# Designing a nanobody against an HflX N-terminal domain

The target is the GTPase HflX N-terminal domain-containing protein from Micromonospora inaquosa.

Target sequence: MLAGADVALVGLFSAKDKEFVSKLNLLASLVEAHGGQVVSRHVQRRGASSGGAGKMGDQFSRRALLSPGRAREVADACRRRGVDVAVFANPLTDHQRVVLKDMFGCFVMSGEDLR

Starting nanobody, numbered sequentially: QVQLQESGGGLVQAGGSLRLSCAASGNIFYIYRQGWYRQAPGKEREFVASILLDGNTNYADSVKGRFTISRDNAKNTVYLQMNSLKPEDTAVYYCAVKKAKGGAILSFYNYWGQGTQVTVSS

This is the structural model for those sequences.
């Protein structure tokens, strides 16, 4: 299915999630089982509470899942590494998939797409 | 299903230039990316450059400004012009053609050339 595609793993996890490394390792195993090669991993950790100061970031995150700064960092890394597909640990809405594909310049999937 | 024919490798002194070519034939539908990777002895294969279906190009930081990828659509051939070569560019260079076919589940296919040796002497 992924037949030697170069894959970036991306995940947004609660700052309280003690198992995020294990979740990424499982996602990596799933990608590798489909023939993909994981070439980079990218994580954003977010706290449970939000204040008014984060409202503009929240609007962007609804469109793209990640904060603007993180999304840009991942997009740049994907371009420099020749990434074919970014596989997210999180479910993605159809809108998020469109926005992320445009920003990253590669295909975008979630782990659920591989199951 | 895709046949790749590479040429252009060899031995060159530091500061010199080489031009690699990779002609693709066979079932060339759904190609979304064509490019070059390299592997030095004892190291993992690394991305060098790619050209996408829309003509956009991407380069590894280590080669940006020195290497140029281009494509001749009429010949289904991609080229890698390598200028200002350094000893650390010494590697086997592999042409890659990548296909993606959509449907209920998106599928990726990766085809590799045989590799061509590039050796840069100091």
């Amino acid at each position: 299915m992924l037949a030697g595609a170069d894959v970036a793993l991306v995940g947004l996890f609660s700052a309280k999630d003690k198992e995020f490394v294990s979740k990424l390792n499982l996602l990596a195993s799933l990608v590798e089982a489909h023939g993909g090669q994981v070439v980079s991993r990218h994580v954003q950790r977010r706290g449970a509470s939000s204040g008014g100061a984060g409202k503009m970031g929240d609007q962007f995150s609804r469109r793209a899942l990640l904060s603007p700064g993180r999304a840009r960092e991942v997009a740049d890394a994907c371009r420099r590494r020749g990434v074919d597909v970014a596989v997210f640990a999180n479910p993605l809405t159809d809108h998020q998939r469109v926005v992320l594909k445009d920003m990253f310049g590669c295909f975008v999937m979630s782990g659920e797409d591989l199951r | 299903q895709v046949q790749l024919q590479e040429s252009g490798g060899g031995l060159v002194q530091a500061g010199g230039s080489l031009r690699l070519s990779c002609a693709a034939s066979g079932n060339i539908f759904y190609i979304y990316r064509q490019g070059w990777y390299r592997q030095a002895p004892g190291k993992e294969r690394e991305f060098v450059a790619s050209i996408l279906l829309d003509g956009n190009t991407n380069y590894a930081d280590s080669v940006k400004g020195r290497f140029t990828i281009s494509r001749d659509n009429a010949k289904n051939t991609v080229y890698l012009q390598m200028n200002s070569l350094k000893p650390e560019d010494t590697a086997v260079y592999y042409c890659a053609v990548k296909k993606a076919k959509g449907g209920a589940i998106l599928s990726f296919y990766n085809y590799w050339g045989q590799g061509t040796q590039v050796t840069v002497s100091s």

All structures here are computed, as is every judgement that binding rises, falls or holds; nothing is measured.

## Target D84 and the N-terminal loop

Trial 1 makes Y32M and N110Q in the starting design, our first reference. Binder Y32, in CDR1, hydrogen-bonds to target D84 and lies against D84 and F107. Binder N110, in CDR3, hydrogen-bonds to the backbone of target G4. How do these substitutions affect binding?

Result: Unfavourably; predicted binding suffers, and the variant has no reliable placement. Methionine lacks the ring and hydroxyl, and glutamine may overreach the backbone, but either could be responsible.

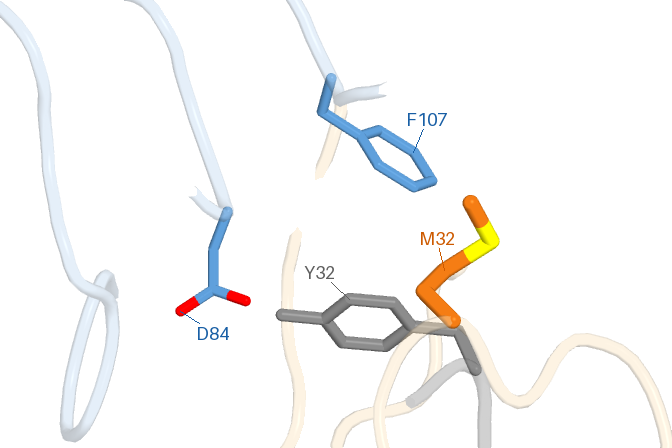
Y32M beside target D84 and F107, with the old side chain gray, the new one orange and target residues blue. Throughout, dashed lines are the polar contacts of just the one model drawn; the text counts only contacts that most of the models share.

Trial 2 makes S107L in CDR3, where the serine only grazes target M1. Is this a stronger or a weaker candidate?

Result: Neither; it is predicted to be about equivalent, so the reference stays. Leucine rests against target M1, but binder F108 loses its backbone hydrogen bond to that residue. The changes may cancel.

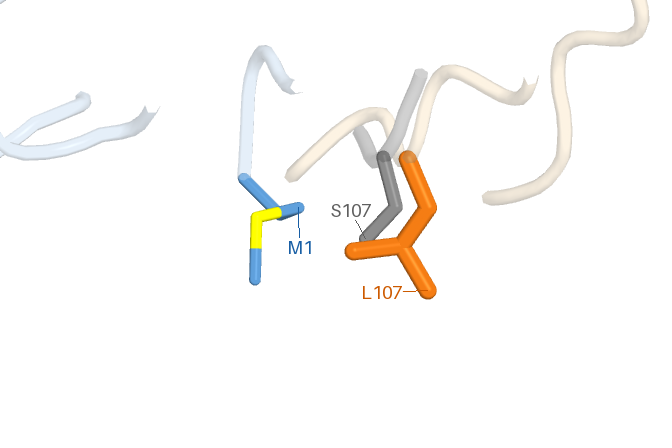
S107L beside target M1.

Trial 3 combines K98I and I105V in CDR3. Binder K98 forms salt bridges with target D6 and D84, and binder I105 touches target M1. Would the variant bind more weakly or more strongly?

Result: More weakly, the prediction says, with no dependable pose. Removing a positive charge between acidic residues is the likelier cause, though the shorter valine may contribute.

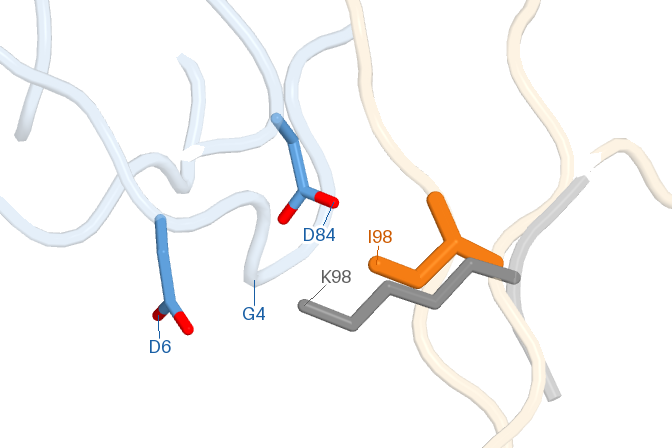
K98I, laid onto the reference pose, with target G4, D6 and D84.

Trial 4 pairs L52I in CDR2 with S107G. Binder L52 brushes target G105, and binder S107 brushes target M1. Does the pair gain affinity?

Result: No, predicted affinity falls, and no convincing complex emerges. Such light contacts explain little. Glycine may loosen CDR3, or branched isoleucine may disturb CDR2.

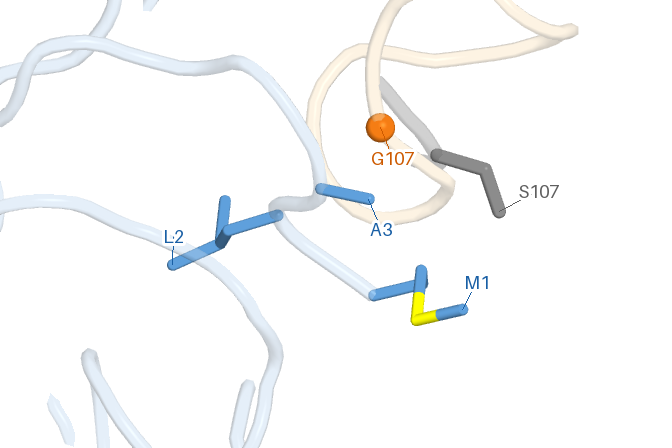
S107G near target M1, L2 and A3.

Trial 5 makes Y109R in CDR3, replacing a tyrosine that hardly reaches target A3. Does it enhance binding?

Result: No, it reduces modelled binding and leaves the pose uncertain. The old contact does not account for this. The ring may support the binder's own loop, or a charge may be unwelcome here.

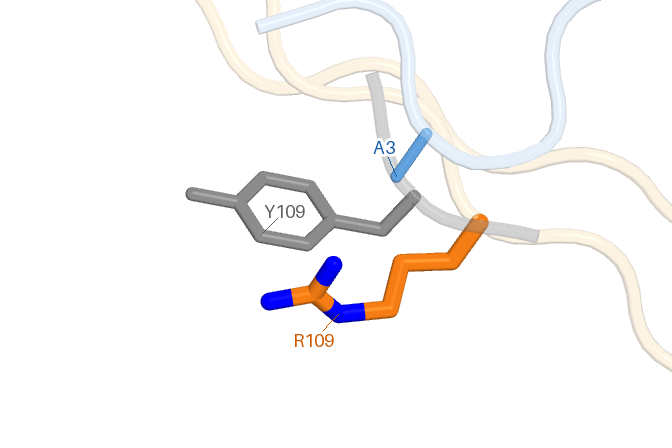
Y109R near target A3.

## Around target F107 and the G82–D84 loop

Trial 6 combines T57L and L106P. Binder T57, in CDR2, has no lasting target contact, while binder L106, in CDR3, leans on target F107. Does the pair tend to improve or spoil binding?

Result: It is predicted to improve it, and the variant becomes the reference. Binder P106 keeps the contact with target F107, binder I105 now reaches target D113, and binder L57 stays off the interface. Proline restricts the backbone and may hold CDR3 in a useful shape, although its effect is not separated from that of T57L.

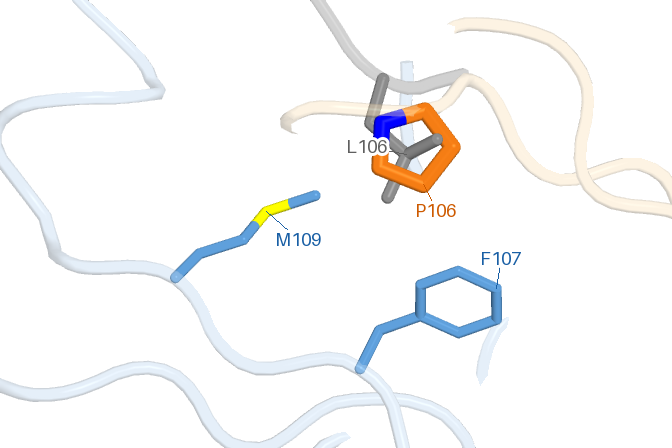
L106P with target F107 and M109.

Trial 7 makes R33T and Y59R. Binder R33, in CDR1, lies against target G82, hydrogen-bonds to the V83 backbone and forms a salt bridge with D84. Binder Y59, in CDR2, skims target R79 and R80. What is the effect on binding?

Result: Unfavourable; computed binding suffers. Binder T33 has no steady contact, and R59 still only skims the target arginines. Binder Y32 loses its hydrogen bond and A100 its contact with target F107. Losing R33 probably matters most, though placing arginine near arginines could also cost something.

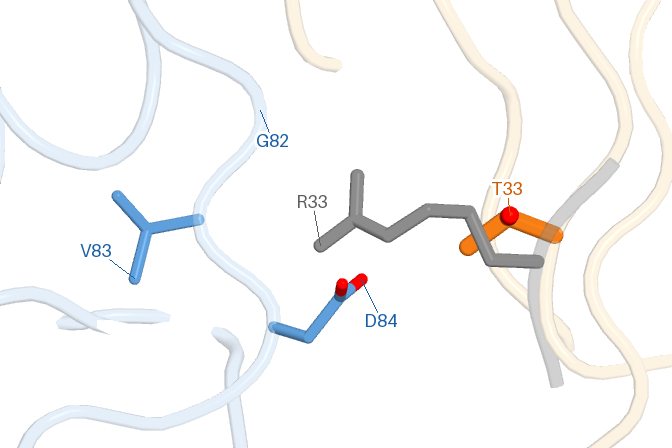
R33T with target G82, V83 and D84.

Trial 8 makes Y32R alone, replacing the tyrosine that contacts target D84 and F107. Is this a stronger or a weaker candidate?

Result: Weaker, by prediction. The arginine forms a salt bridge with target D84 and a hydrogen bond to the V83 backbone, but no longer rests on F107. The pose shifts: binder R33 trades its backbone bond from target V83 to G82, and framework F47 leaves target R81 and G82. An added salt bridge apparently cannot repay the lost aromatic packing and the displacement.

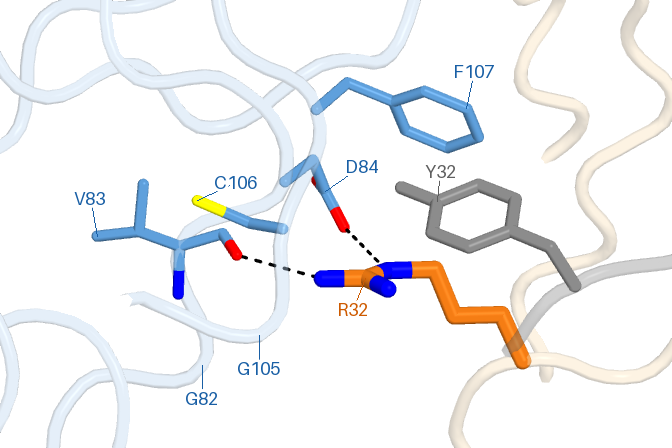
Y32R with target G82 to D84 and G105 to F107.

Trial 9 makes Y109W, again at the tyrosine that grazes target A3. Would it bind more weakly or more strongly?

Result: Probably neither; the predictions are roughly equal, and the reference stays. Tryptophan makes no steady target contact. Since it is tolerated and arginine is not, an aromatic ring here may serve the binder's own structure.

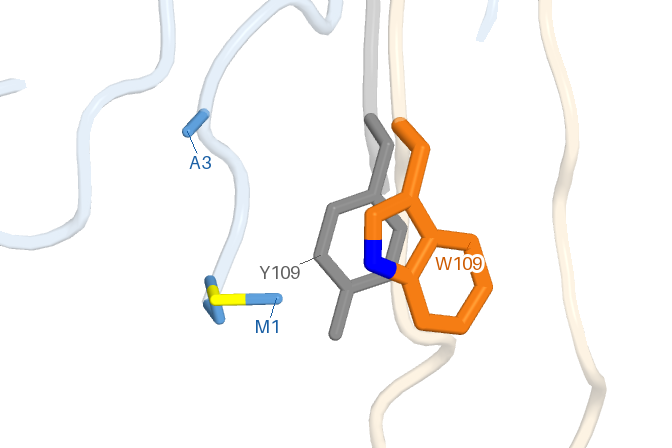
Y109W near target M1 and A3.

Trial 10 makes A100Y in CDR3, where the alanine touches target F107. Is this a gain-of-affinity substitution?

Result: Yes, predicted affinity improves, and this becomes the reference. Tyrosine offers target F107 a broader surface, which plausibly explains the gain. Binder I105 also reaches target L2 and L114, and binder K98 exchanges its salt bridge with target D6 for a hydrogen bond to the G4 backbone. Binder Y32 lets go of target D84, so that hydrogen bond seems dispensable.

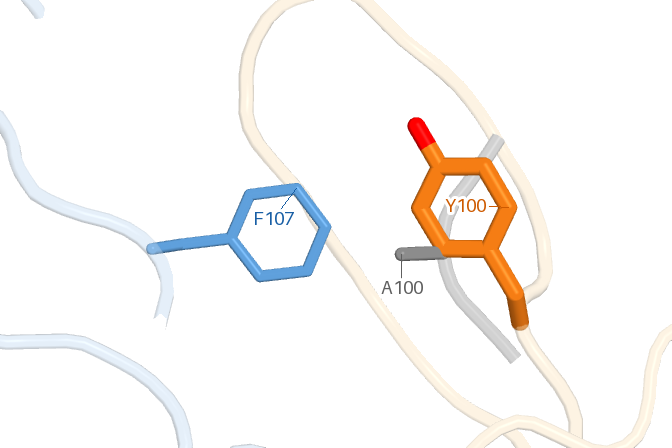
A100Y against target F107.

## CDR3 on the hydrophobic patch

Trial 11 combines N58D and P106A. Binder N58, in CDR2, rests against target R79, and binder P106 against target L2 and F107. Does the variant enhance binding?

Result: No, it greatly reduces predicted binding, and no reliable pose is found. Alanine gives up proline's rigidity and some nonpolar surface, a plausible cause, but the accompanying aspartate prevents a firm assignment.

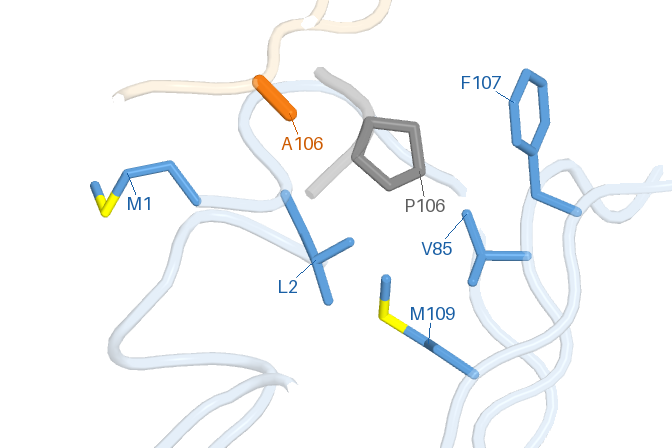
P106A with target M1, L2, V85, F107 and M109.

Trial 12 makes Y100D and N110D. Binder Y100 lies on target F107, and binder N110 hydrogen-bonds to the target G4 backbone. Does the pair improve or spoil binding?

Result: It is expected to spoil it badly, with no credible placement. Aspartate is a poor partner for a phenyl ring and cannot donate a side-chain hydrogen bond as asparagine does. Both new charges may also be repelled by target D6 and D84.

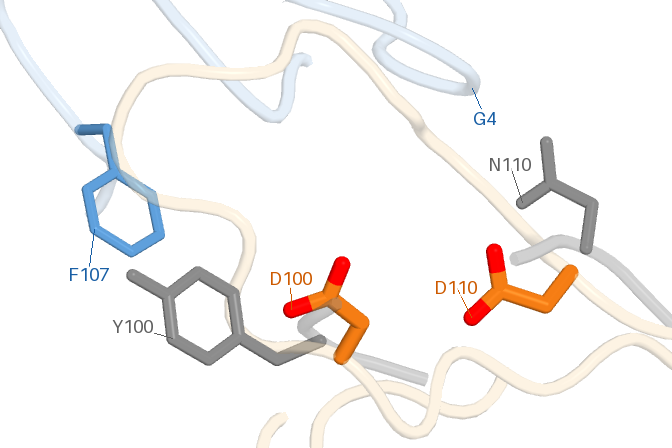
Y100D and N110D, laid onto the reference pose, with target G4 and F107.

Trial 13 makes F108L in CDR3. In the reference, binder F108 shares a backbone hydrogen bond with target A3 and nestles against G4, A5, D84 and F107. How does binding respond?

Result: Unfavourably; modelled binding suffers. Leucine keeps these contacts except the one with target F107. Binder I105 also loses target L114, and binder S107 loses A3. Binder K98 regains its salt bridge with target D6, yet that does not compensate. The position seems to need the ring's reach.

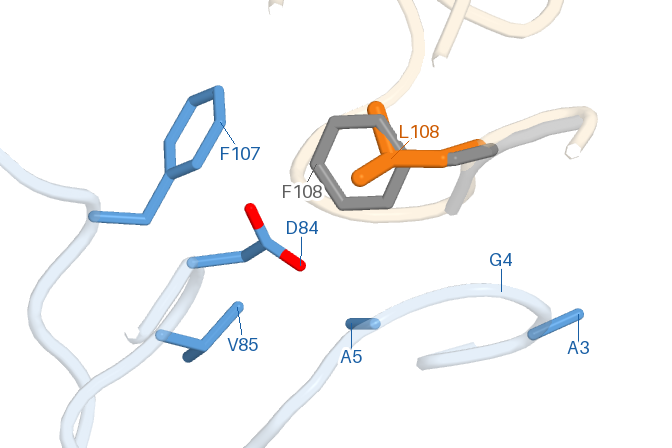
F108L with target A3, G4, A5, D84, V85 and F107.

Trial 14 pairs P106L with S107I. Binder P106 contacts target L2 and F107, and binder S107 now contacts target L2 and A3. Is this a stronger or a weaker candidate?

Result: Much weaker, the model suggests. Binder L106 keeps only target F107, binder I107 scarcely meets M1, and binder I105 loses L2, M109 and L114. Polar bonds to target D6 and D84 return without rescuing the variant. Because leucine was tolerated at binder position 107 earlier, losing proline is the likelier cause, though branched isoleucine may also distort the loop.

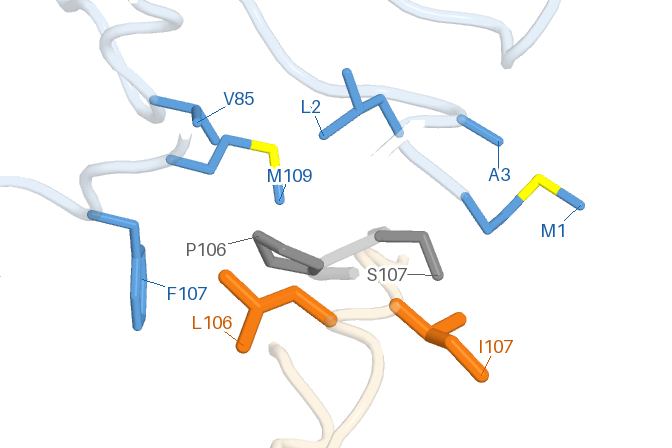
P106L and S107I with target M1, L2, A3, V85, F107 and M109.

## The edges of the interface

Trial 15 makes I28L and Y30N in CDR1, where neither residue steadily touches the target. Would the variant bind more weakly or more strongly?

Result: More strongly, according to the prediction, and it becomes the reference. Neither new residue makes a steady contact, so contacts do not explain the gain. An effect on the shape of CDR1 is possible.

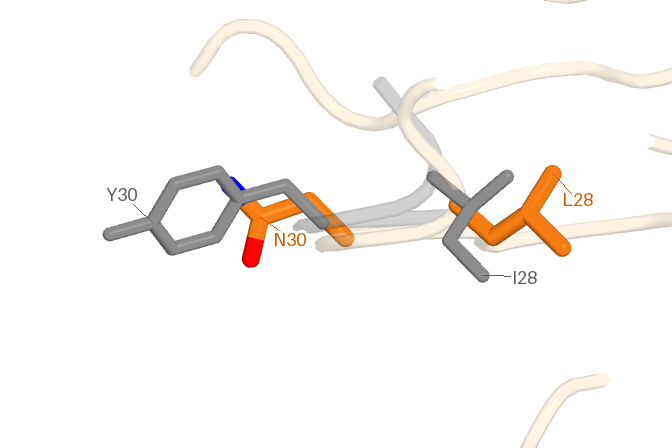
I28L and Y30N, with no target residue close enough to draw.

Trial 16 combines L53D and N58D in CDR2. Binder L53 has no lasting target contact, and binder N58 rests on target R79. Does the pair gain affinity?

Result: No, predicted affinity drops sharply, and the pose is unresolved. Both acids join binder D54, so crowded negative charge may unsettle CDR2. Loss of the leucine could also matter.

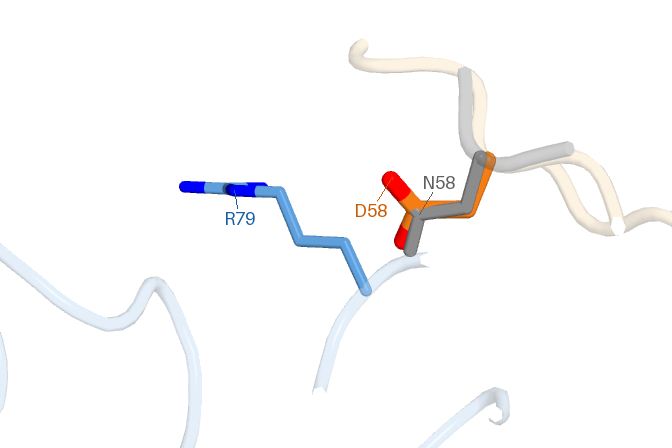
N58D beside target R79.

Trial 17 makes I105T, replacing an isoleucine that contacts target M1, L2, M109 and L114. Does it enhance binding?

Result: No, computed binding is about unaltered, and the reference stays. Threonine keeps target M1 and M109 but loses L2 and L114. It and binder S107 both gain hydrogen bonds to the target M1 backbone, which may offset the lost packing.

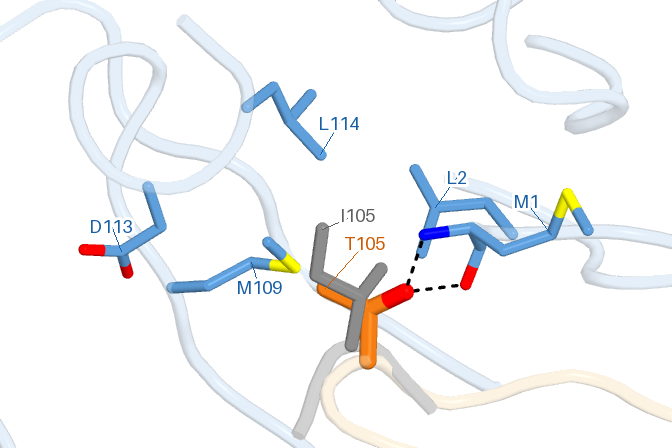
I105T with target M1, L2, M109, D113 and L114.

Trial 18 pairs D54N with N58D in CDR2. Binder D54 makes no steady target contact, and binder N58 touches target R79. Does the pair improve or spoil binding?

Result: It seems to do neither in the prediction, so the reference stays. Binder N54 remains off the interface, and D58 rests on target R79 without forming a salt bridge. Aspartate can therefore be tolerated here. The losses in trials 11 and 16 may stem from the partner substitutions, or from extra negative charge that D54N cancels.

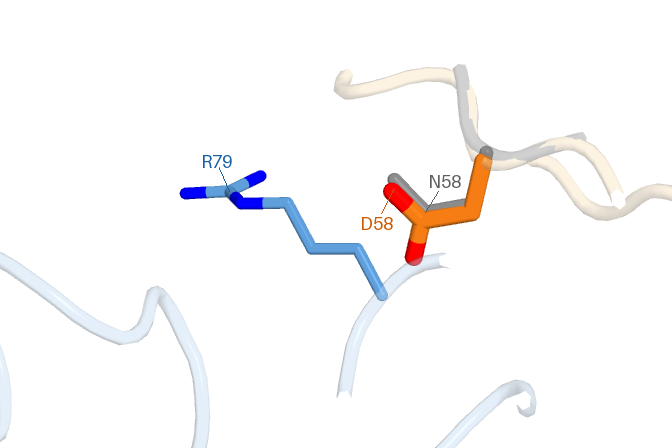
N58D next to target R79.

## What this target wants

The best design comes from trial 15 and carries I28L, Y30N, T57L, A100Y and L106P. It is predicted to bind far better than the start, with moderate confidence in the modelled interface.

Final sequence: QVQLQESGGGLVQAGGSLRLSCAASGNLFNIYRQGWYRQAPGKEREFVASILLDGNLNYADSVKGRFTISRDNAKNTVYLQMNSLKPEDTAVYYCAVKKYKGGAIPSFYNYWGQGTQVTVSS

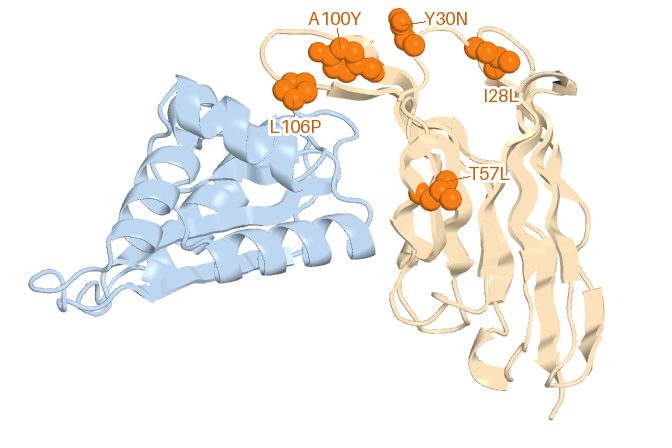
The final complex, target pale blue and binder pale orange, with side chains that differ from the start as orange spheres.

The predictions favor surrounding target F107 with aromatic rings at binder positions 32, 100 and 108. They also favor proline at binder 106, with I105 and S107 lying along the target's N-terminal loop and I105 reaching M109 and L114. Threonine is tolerated at 105, and position 109 seems to prefer an aromatic.

For the polar contacts, they favor keeping binder R33 and K98 at target D84, and N110 at the G4 backbone, although these were changed only in pairs. Framework F47 and D61 meet the target around R80, but neither was varied.

The predictions argue against replacing the proline, adding acids to CDR3 near target D6 and D84, raising the negative charge of CDR2, or giving up packing on target F107 for another salt bridge.